User: The target is a bacterial BolA family transcriptional regulator.

Target sequence: MAMTIEEIEQFIITAVPDAKIEVTDMGGDGEHYSAVVTAASFKGLSRLAQHRLVYDAFGGRMGEELHALKLTTRIAE

Starting antibody Fv: VH: QVQLVQSGAEVKKPGSSVKVSCKASGGTLRKASIGWVRQAPGQGLEWVGSVFLLSDAVNYARKFQGRVTITADKSSNIAYMELTSLRFEDTAVYYCARANLGSGDDDDDDDDEQLEVWGQGTTVTVSS VL: QSALTQPPSASGSPGQSVTISCTGTYNDDDEDTYLSWYQQHAGKVPKLMIFEESKRPSGVPDRFSGSKSGNTASLTVSGLQAEDEADYYCSSSDVPLGKGVFGGGTKLTVL

Modelled complex:
Amino acid sequence: MAMTIEEIEQFIITAVPDAKIEVTDMGGDGEHYSAVVTAASFKGLSRLAQHRLVYDAFGGRMGEELHALKLTTRIAE
Amino acid sequence: QVQLVQSGAEVKKPGSSVKVSCKASGGTLRKASIGWVRQAPGQGLEWVGSVFLLSDAVNYARKFQGRVTITADKSSNIAYMELTSLRFEDTAVYYCARANLGSGDDDDDDDDEQLEVWGQGTTVTVSS
Amino acid sequence: QSALTQPPSASGSPGQSVTISCTGTYNDDDEDTYLSWYQQHAGKVPKLMIFEESKRPSGVPDRFSGSKSGNTASLTVSGLQAEDEADYYCSSSDVPLGKGVFGGGTKLTVL
């Protein structure tokens, strides 16, 4: 079963409580999502660390219920 | 300067367990990935598993799943790897290594930290 | 299953250049991949020589260079010196020392 936008947002905010999240269903297929995640807690972290922190929110669901997620991370001012 | 000091060499019987410690000094485990890598005599480097300390996510190589447990105590700056149901082929040097995941864009001192630090290794010998 | 394939050995004479390849099966559900190279002298701990495909840590000579094209990474050692005789490993992971794999290693012999 594919995740909804709301479920994706909820997993991310649980892992990164200060995040502002924009999720887009690219092509409307429920399989390919894009997310922009903005958080102050990303300050001082490399891009790979910011991305890993977000991806870890989904645990083993990556490649399963969440087939593809294109991620952009930003440091909040 | 961060240094990693591992627990001492171990001789174990088949079927037993070993728990290797890895203590960071001169720094912390925060903003770090801690990896465990082993090397059997005459063989290459083999990733065993890791912990990503920002998320506490732990990953294990498939061949070790079910037999390995990796933990970290951030307050004491000690990471652990426990391997159970030991076999003769588990004879190896076990390394812990810390990778700095800071960006250097921050007002912190992260850009002065070592990119990667390896422990001295812990020899585990599985023998009857 | 992801695997990194390296030649088991390579050799060169002092002053020459040697290139060691590292070829992986493309299987990327995660767009973020960290690629690194390690040098290990006999009886010593591994040393990070290249990170993020082509960058050198402070203290690593510029005669060590890394590149990647397609699913093949390359480590080039130019101006080969006797002390370069060691085992070399590539590694691919999600973050440094994170979920990933090592190549089988290449024994570099300086003739």
């Amino acid at each position: 079963m594919a995740m909804t936008i709301e479920e994706i947002e909820q997993f991310i905010i649980t892992a990164v409580p200060d995040a502002k999240i924009e999720v887009t269903d690219m092509g409307g297929d429920g399989e390919h999502y894009s997310a922009v995640v903005t958080a102050a807690s990303f300050k001082g972290l490399s891009r790979l660390a910011q991305h890993r922190l977000v991806y870890d929110a989904f645990g083993g669901r990556m490649g399963e219920e969440l087939h593809a997620l294109k991620l952009t991370t930003r440091i909040a001012e | 300067q961060v240094q990693l000091v591992q627990s001492g060499a171990e001789v174990k019987k088949p079927g037993s367990s070993v728990k290797v410690s890895c203590k960071a000094s001169g720094g912390t485990l925060r903003k770090a990935s801690i990896g465990w890598v082993r090397q059997a005599p005459g063989q290459g480097l083999e990733w065993v598993g890791s912990v990503f300390l920002l998320s506490d996510a732990v990953n294990y190589a498939r061949k070790f799943q079910g037999r390995v447990t990796i933990t970290a105590d951030k307050s004491s700056n000690i990471a652990y790897m426990e391997l159970t149901s030991l076999r003769f082929e588990d004879t190896a040097v076990y390394y812990c290594a810390r990778a700095n995941l800071g960006s250097g864009d921050d007002d912190d001192d992260d850009d002065d930290e070592q990119l990667e630090v390896w422990g001295q290794g812990t020899t585990v010998t599985v023998s009857s | 299953q992801s695997a990194l394939t390296q030649p088991p050995s390579a050799s060169g004479s002092p002053g020459q250049s040697v290139t060691i390849s590292c070829t992986g099966t493309y299987n990327d559900d995660d767009e973020d991949t960290y690629l690194s190279w390690y040098q290990q002298h006999a009886g010593k701990v591994p040393k990070l020589m290249i990170f993020e495909e082509s960058k050198r840590p402070s203290g690593v000579p510029d005669r060590f260079s890394g590149s990647k094209s397609g699913n093949t990474a390359s480590l080039t050692v130019s101006g080969l010196q006797a002390e370069d005789e060691a085992d070399y490993y590539c590694s691919s992971s999600d973050v440094p020392l994170g979920k990933g794999v090592f190549g089988g290693g290449t024994k570099l012999t300086v003739l």

Reply: All structures and binding outcomes here are computed predictions, not measurements.

User: Numbering each chain sequentially, does heavy S103Y + light S93L reduce the binder's hold on the target?

Reply: No, the predicted hold becomes much firmer. Heavy S103 in CDR-H3 lies against target G44 and L45, with a backbone hydrogen bond to G44, whereas Y103 only grazes S46. In CDR-L3, light 93 goes from no steady contact to packing on target L48. The pose shifts: heavy L54 reaches target L53, and light V95 and P96 reach Y55, while contacts from heavy D106 to K43, light D32 to H51 and light D94 to R52 drop away. Added hydrophobic packing plausibly explains the gain, though neither swap is tested alone. This candidate becomes the parent.

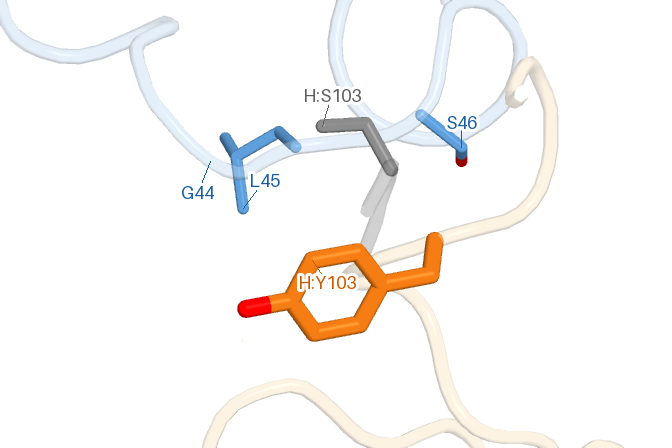
Heavy S103Y beside target G44, L45 and S46, with the old side chain gray, the new one orange and target residues blue. In every panel, a dashed line is a polar contact in that particular model; the discussion ignores those that don't recur across predictions.

User: Is complex formation favoured or disfavoured by heavy L54P + N59Y?

Reply: Disfavoured, in the prediction. In CDR-H2, Y59 packs against and hydrogen-bonds to target R52 and D56, where the asparagine only brushes R52. But P54 gives up the leucine's packing on target L45 and scarcely reaches L53. Losing that nonpolar cover may outweigh the new bonds, so the parent stays.

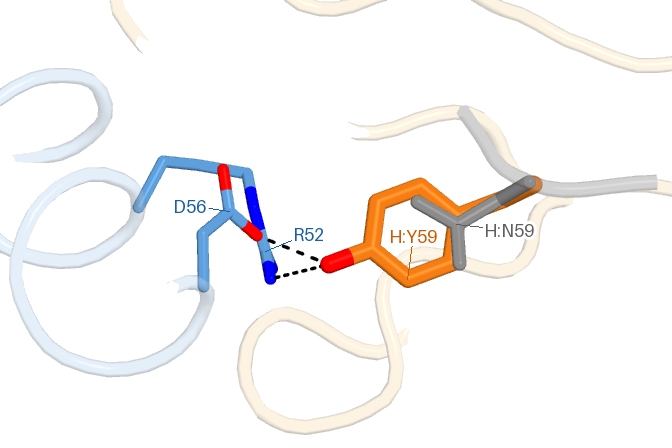
Heavy N59Y with target R52 and D56.

User: Would you expect heavy G104Y + light L93Q to help the binder engage?

Reply: No, it should hinder engagement severely. Heavy G104 in CDR-H3 skims target S46, and the tyrosine finds no steady partner. Light Q93 keeps only a trace of the leucine's contact with target L48. A polar amide probably suits that greasy side chain poorly, and the heavy loop may also need glycine's flexibility.

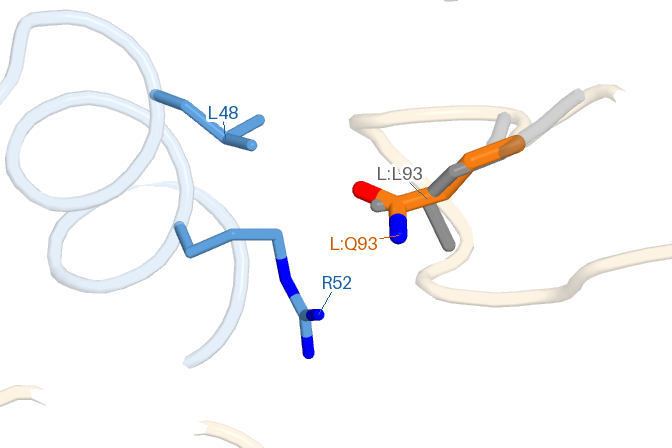
Light L93Q with target L48 and R52.

User: Would heavy K31I + Y103P be worth keeping for binding?

Reply: Not especially; predicted binding barely changes. Heavy K31 in CDR-H1 rests on target L45, which the shorter isoleucine hardly reaches. P103 replaces the tyrosine's faint touch on target S46 with packing on G44 and L45, and light D32 gains a hydrogen bond to Y55. These changes may cancel, and tyrosine seems dispensable at 103. Neither swap is carried forward.

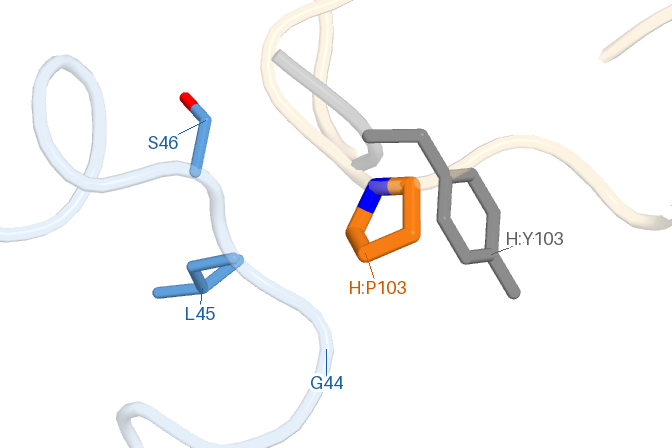
Heavy Y103P with target G44, L45 and S46.

User: Is heavy G104L + light V95D likely to gain or lose affinity?

Reply: Likely to lose a great deal. Heavy L104 lacks even the glycine's slight contact with target S46. Light V95 in CDR-L3 nestles against target L48, R52 and Y55; the aspartate keeps Y55 and hydrogen-bonds to H51 and, through backbone, R52, but leaves L48. Light D32 also gains a salt bridge with target R47. The cost of burying a charge at 95, or of losing the glycine, may exceed these polar gains.

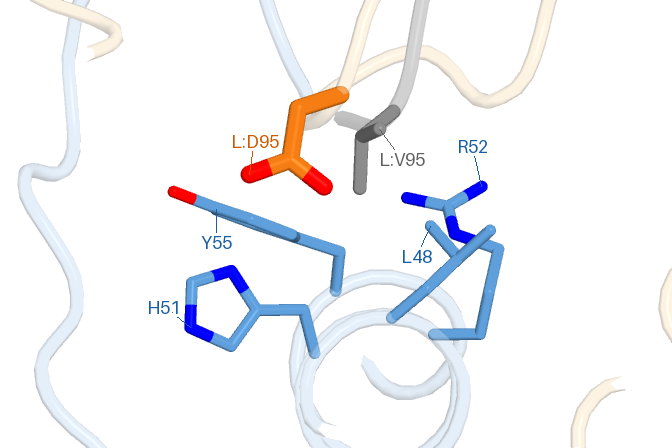
Light V95D with target L48, H51, R52 and Y55.

User: Is binding lost with heavy L101D + E116Q + light Y34F?

Reply: Yes, predicted binding declines. Heavy L101 in CDR-H3 makes two hydrogen bonds involving backbone with target S46, and D101 retains only one. In CDR-L1, F34 loses the tyrosine's packing on target L48, while heavy 116 has no steady contact in either form. Heavy F52 also slips off target L53. The weaker anchoring at S46 and L48 is a likely cause.

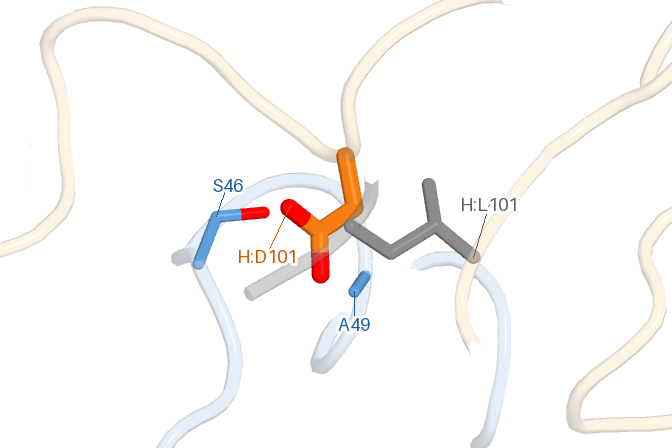
Heavy L101D with target S46 and A49.

User: Does heavy S55H + light P96M loosen the hold on the target?

Reply: Yes, the modelled hold is reduced. Heavy S55 in CDR-H2 sits against target D56 and hydrogen-bonds to it, while histidine lies on A15 and L53 instead. Light M96 in CDR-L3 keeps the proline's contact with target Y55 and adds M62. That extra packing apparently cannot repay the loss of a small hydroxyl paired with a carboxylate, or of proline's rigidity.

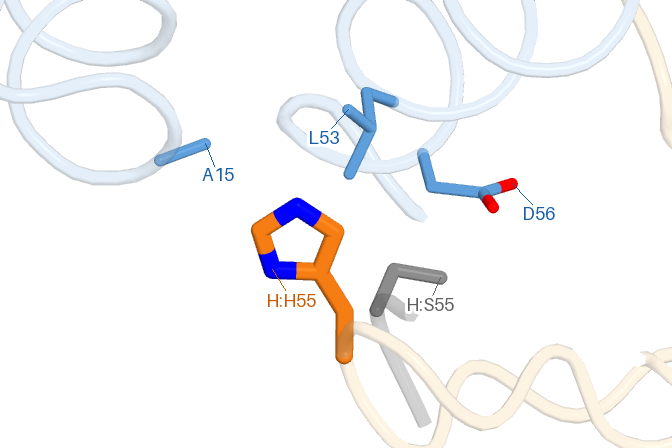
Heavy S55H with target A15, L53 and D56.

User: Does heavy L54T + G104S + light P96S favour or disfavour the complex?

Reply: It strongly disfavours it in the model. Heavy T54 loses the leucine's contacts with target L45 and L53, S104 loses the glycine's brush with S46, and light S96 still meets Y55. The pose moves, and heavy F52 comes off target A49 and L53. Despite new hydrogen bonds to Y55 and R52, stripping this hydrophobic patch probably hurts. Replacing G104 again accompanies a steep drop, though never as a lone swap.

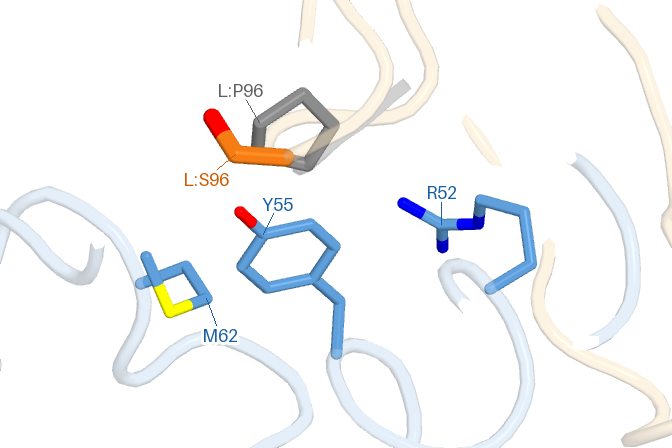
Light P96S with target R52, Y55 and M62.

User: Should heavy S55R + light L97F + G98V help engagement?

Reply: No, it is expected to hinder it badly. In the parent, heavy S55 bonds to target D56, while in CDR-L3 light L97 leans on M62 and G98 grazes R52. The candidate has no reliably predicted arrangement, so its contacts cannot explain the result. Arginine could in principle pair with D56, but all three swaps add bulk, and crowding is one possibility.

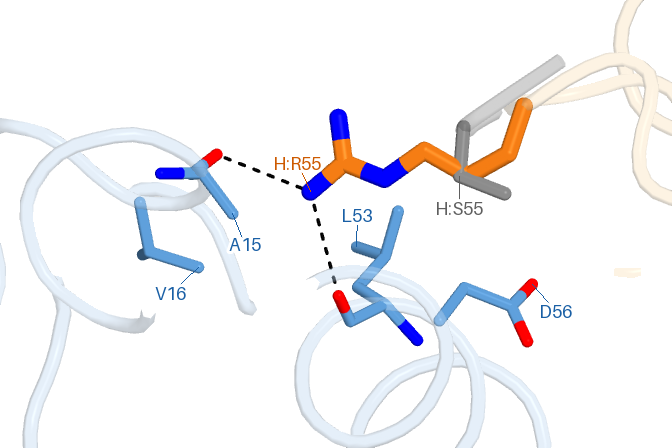
Heavy S55R with target A15, V16, L53 and D56.

User: If heavy L54V + S55F + light L97I were adopted, would they be worth keeping?

Reply: No, predicted binding declines sharply. The model cannot place this binder with confidence, so any reason is tentative. Valine is shorter than the leucine spanning target L45 and L53, phenylalanine cannot supply serine's hydrogen bond to D56, and isoleucine changes the shape that meets M62.

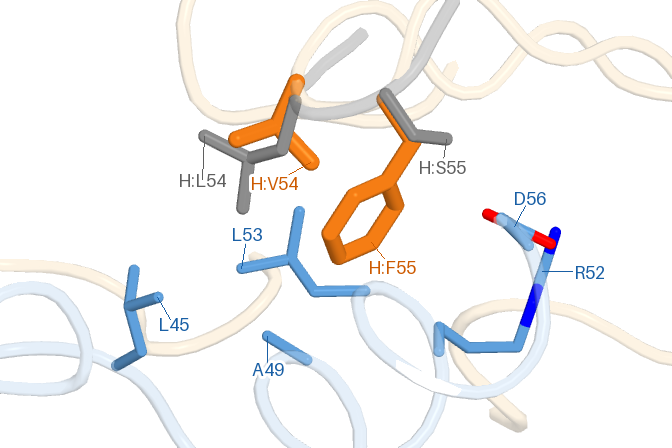
Heavy S55F + L54V laid onto the parent's pose, with target L45, A49, R52, L53 and D56.

User: Assess whether heavy L54F + light G98T gains or loses affinity.

Reply: It is likely to lose much of it. Again the pose is too uncertain to yield new contacts. An aromatic ring may fit poorly where heavy L54 meets target L45 and L53, or threonine may crowd the spot where light G98 passes R52. Proline, threonine, valine and phenylalanine at heavy 54 all appear in weaker candidates, hinting that leucine's shape matters.

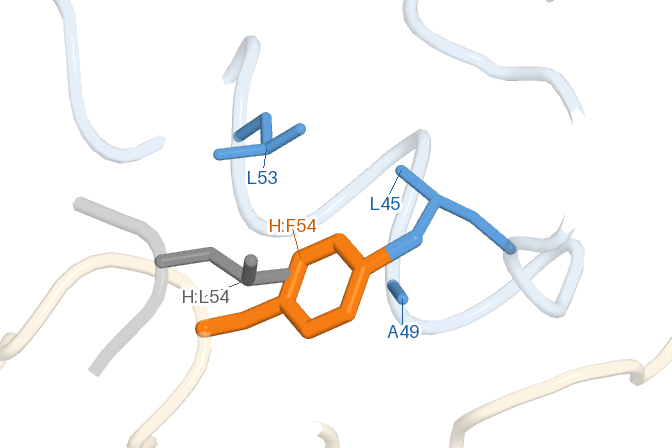
Heavy L54F with target L45, A49 and L53.

User: Is binding lost with heavy F52L + light L93F + L97I?

Reply: Yes, computed binding falls steeply. Heavy F52 in CDR-H2 spreads across target A49, R52 and L53, but leucine keeps only R52. Light F93 meets target R52 in place of L48, and I97 loses M62. Heavy S55 also parts from D56, and a few gains elsewhere do not compensate. All three swaps stay hydrophobic, which suggests that fit counts as much as greasiness.

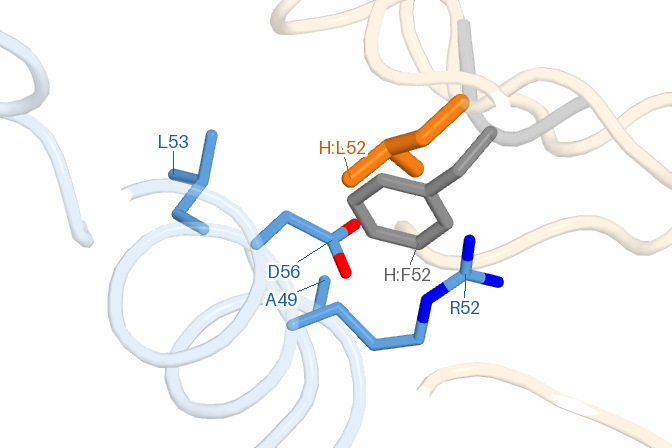
Heavy F52L with target A49, R52, L53 and D56.

User: Does heavy V58I + light D29I + D32E weaken the hold?

Reply: No, the predicted hold becomes firmer. Light D32 in CDR-L1 only brushes target Y55, whereas glutamate, one carbon longer, packs against it and hydrogen-bonds to both Y55 and H51. Heavy Y103 also settles onto target S46. Heavy 58 and light 29 make no steady contact before or after. The longer reach of E32 is the most visible explanation, though the other swaps may contribute indirectly. This candidate becomes the parent.

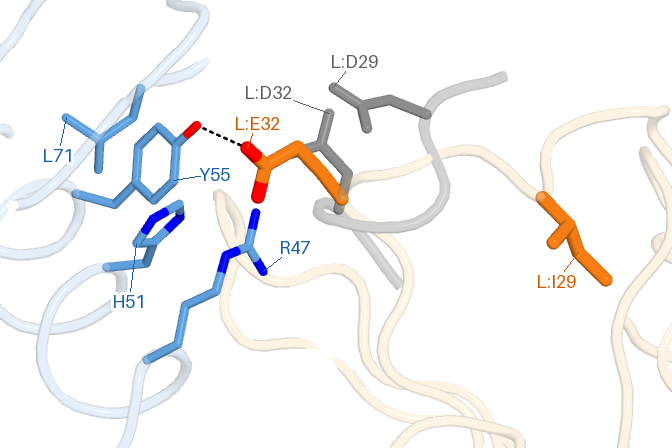
Light D32E + D29I with target R47, H51, Y55 and L71.

User: Is complex formation favoured or disfavoured by heavy A57I + D105S + light Y34H?

Reply: Heavily disfavoured, by prediction. Heavy I57 in CDR-H2 touches target D56 as the alanine does, light H34 keeps the tyrosine's contact with L48, and heavy S105 in CDR-H3 adds one with G44. The contacts do not account for the drop, and the parent stays.

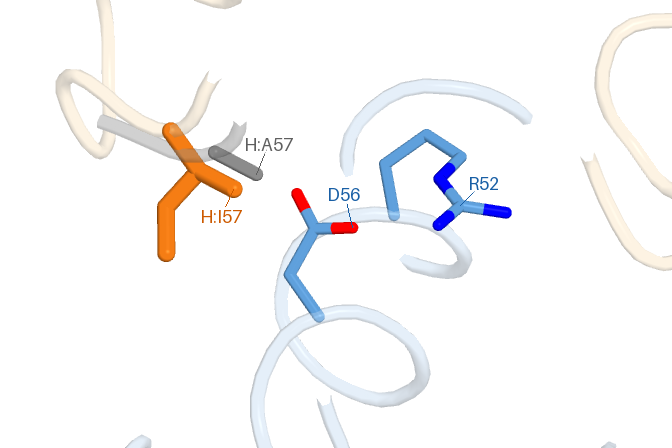
Heavy A57I with target R52 and D56.

User: Would you expect heavy F52W + N59L to help the binder engage?

Reply: No, it should hinder engagement greatly. Heavy W52 keeps target A49 and R52 but loses L53, while L59 only skims R52 and D56, adding little over asparagine. Heavy L54 also loses L53, light V95 loses R52, and light E32 loses its bond to Y55. The larger ring may be prying its neighbours away from the target's helix.

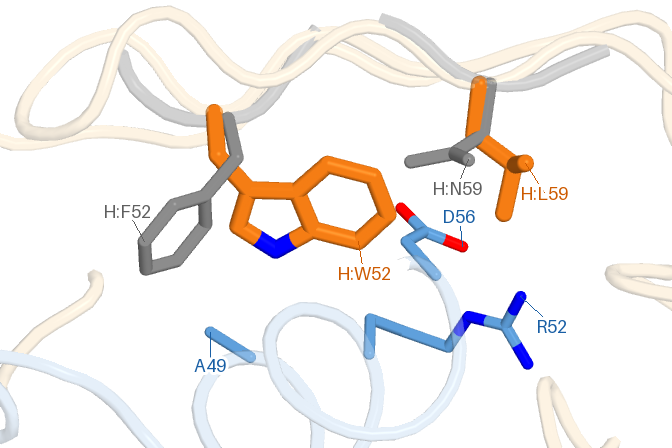
Heavy F52W + N59L with target A49, R52 and D56, the parent laid onto the new pose.

User: Which design comes out best overall?

Reply: The one carrying heavy V58I + S103Y + light D29I + D32E + S93L. It is predicted to bind far better than the start, with a confidently modelled interface.

Final sequence: VH: QVQLVQSGAEVKKPGSSVKVSCKASGGTLRKASIGWVRQAPGQGLEWVGSVFLLSDAINYARKFQGRVTITADKSSNIAYMELTSLRFEDTAVYYCARANLGYGDDDDDDDDEQLEVWGQGTTVTVSS VL: QSALTQPPSASGSPGQSVTISCTGTYNDIDEETYLSWYQQHAGKVPKLMIFEESKRPSGVPDRFSGSKSGNTASLTVSGLQAEDEADYYCSSLDVPLGKGVFGGGTKLTVL

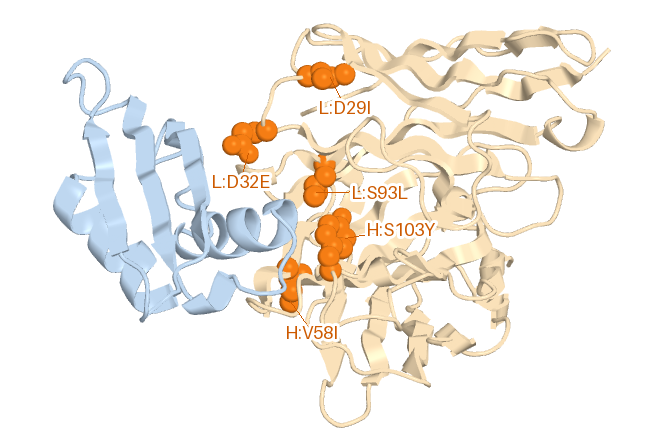
The final complex, with the target pale blue, the binder pale orange and side chains that differ from the start as orange spheres.

User: What does this target want from a binder?

Reply: The predictions favour closely fitted nonpolar cover over its helix from L48 to D56 and the loop just before it. Heavy F52 covers target A49, R52 and L53, with heavy L54 spanning L45 and L53. Light Y34, L93 and V95 surround target L48, while light V95, P96 and L97 extend the cover over Y55 and M62.

The favoured polar partners are a small hydroxyl at heavy 55 for target D56, a glutamate at light 32 for H51 and Y55, and the backbone of heavy L101 for S46. Heavy 103 appears more tolerant.

Since every candidate combines swaps, the cautions are inferences: avoid resizing heavy F52 or L54, enlarging heavy S55, replacing heavy G104 or light G98, and putting polar side chains at light 93 or 95. In these predictions, extra hydrogen bonds do not rescue a candidate that gives up hydrophobic packing.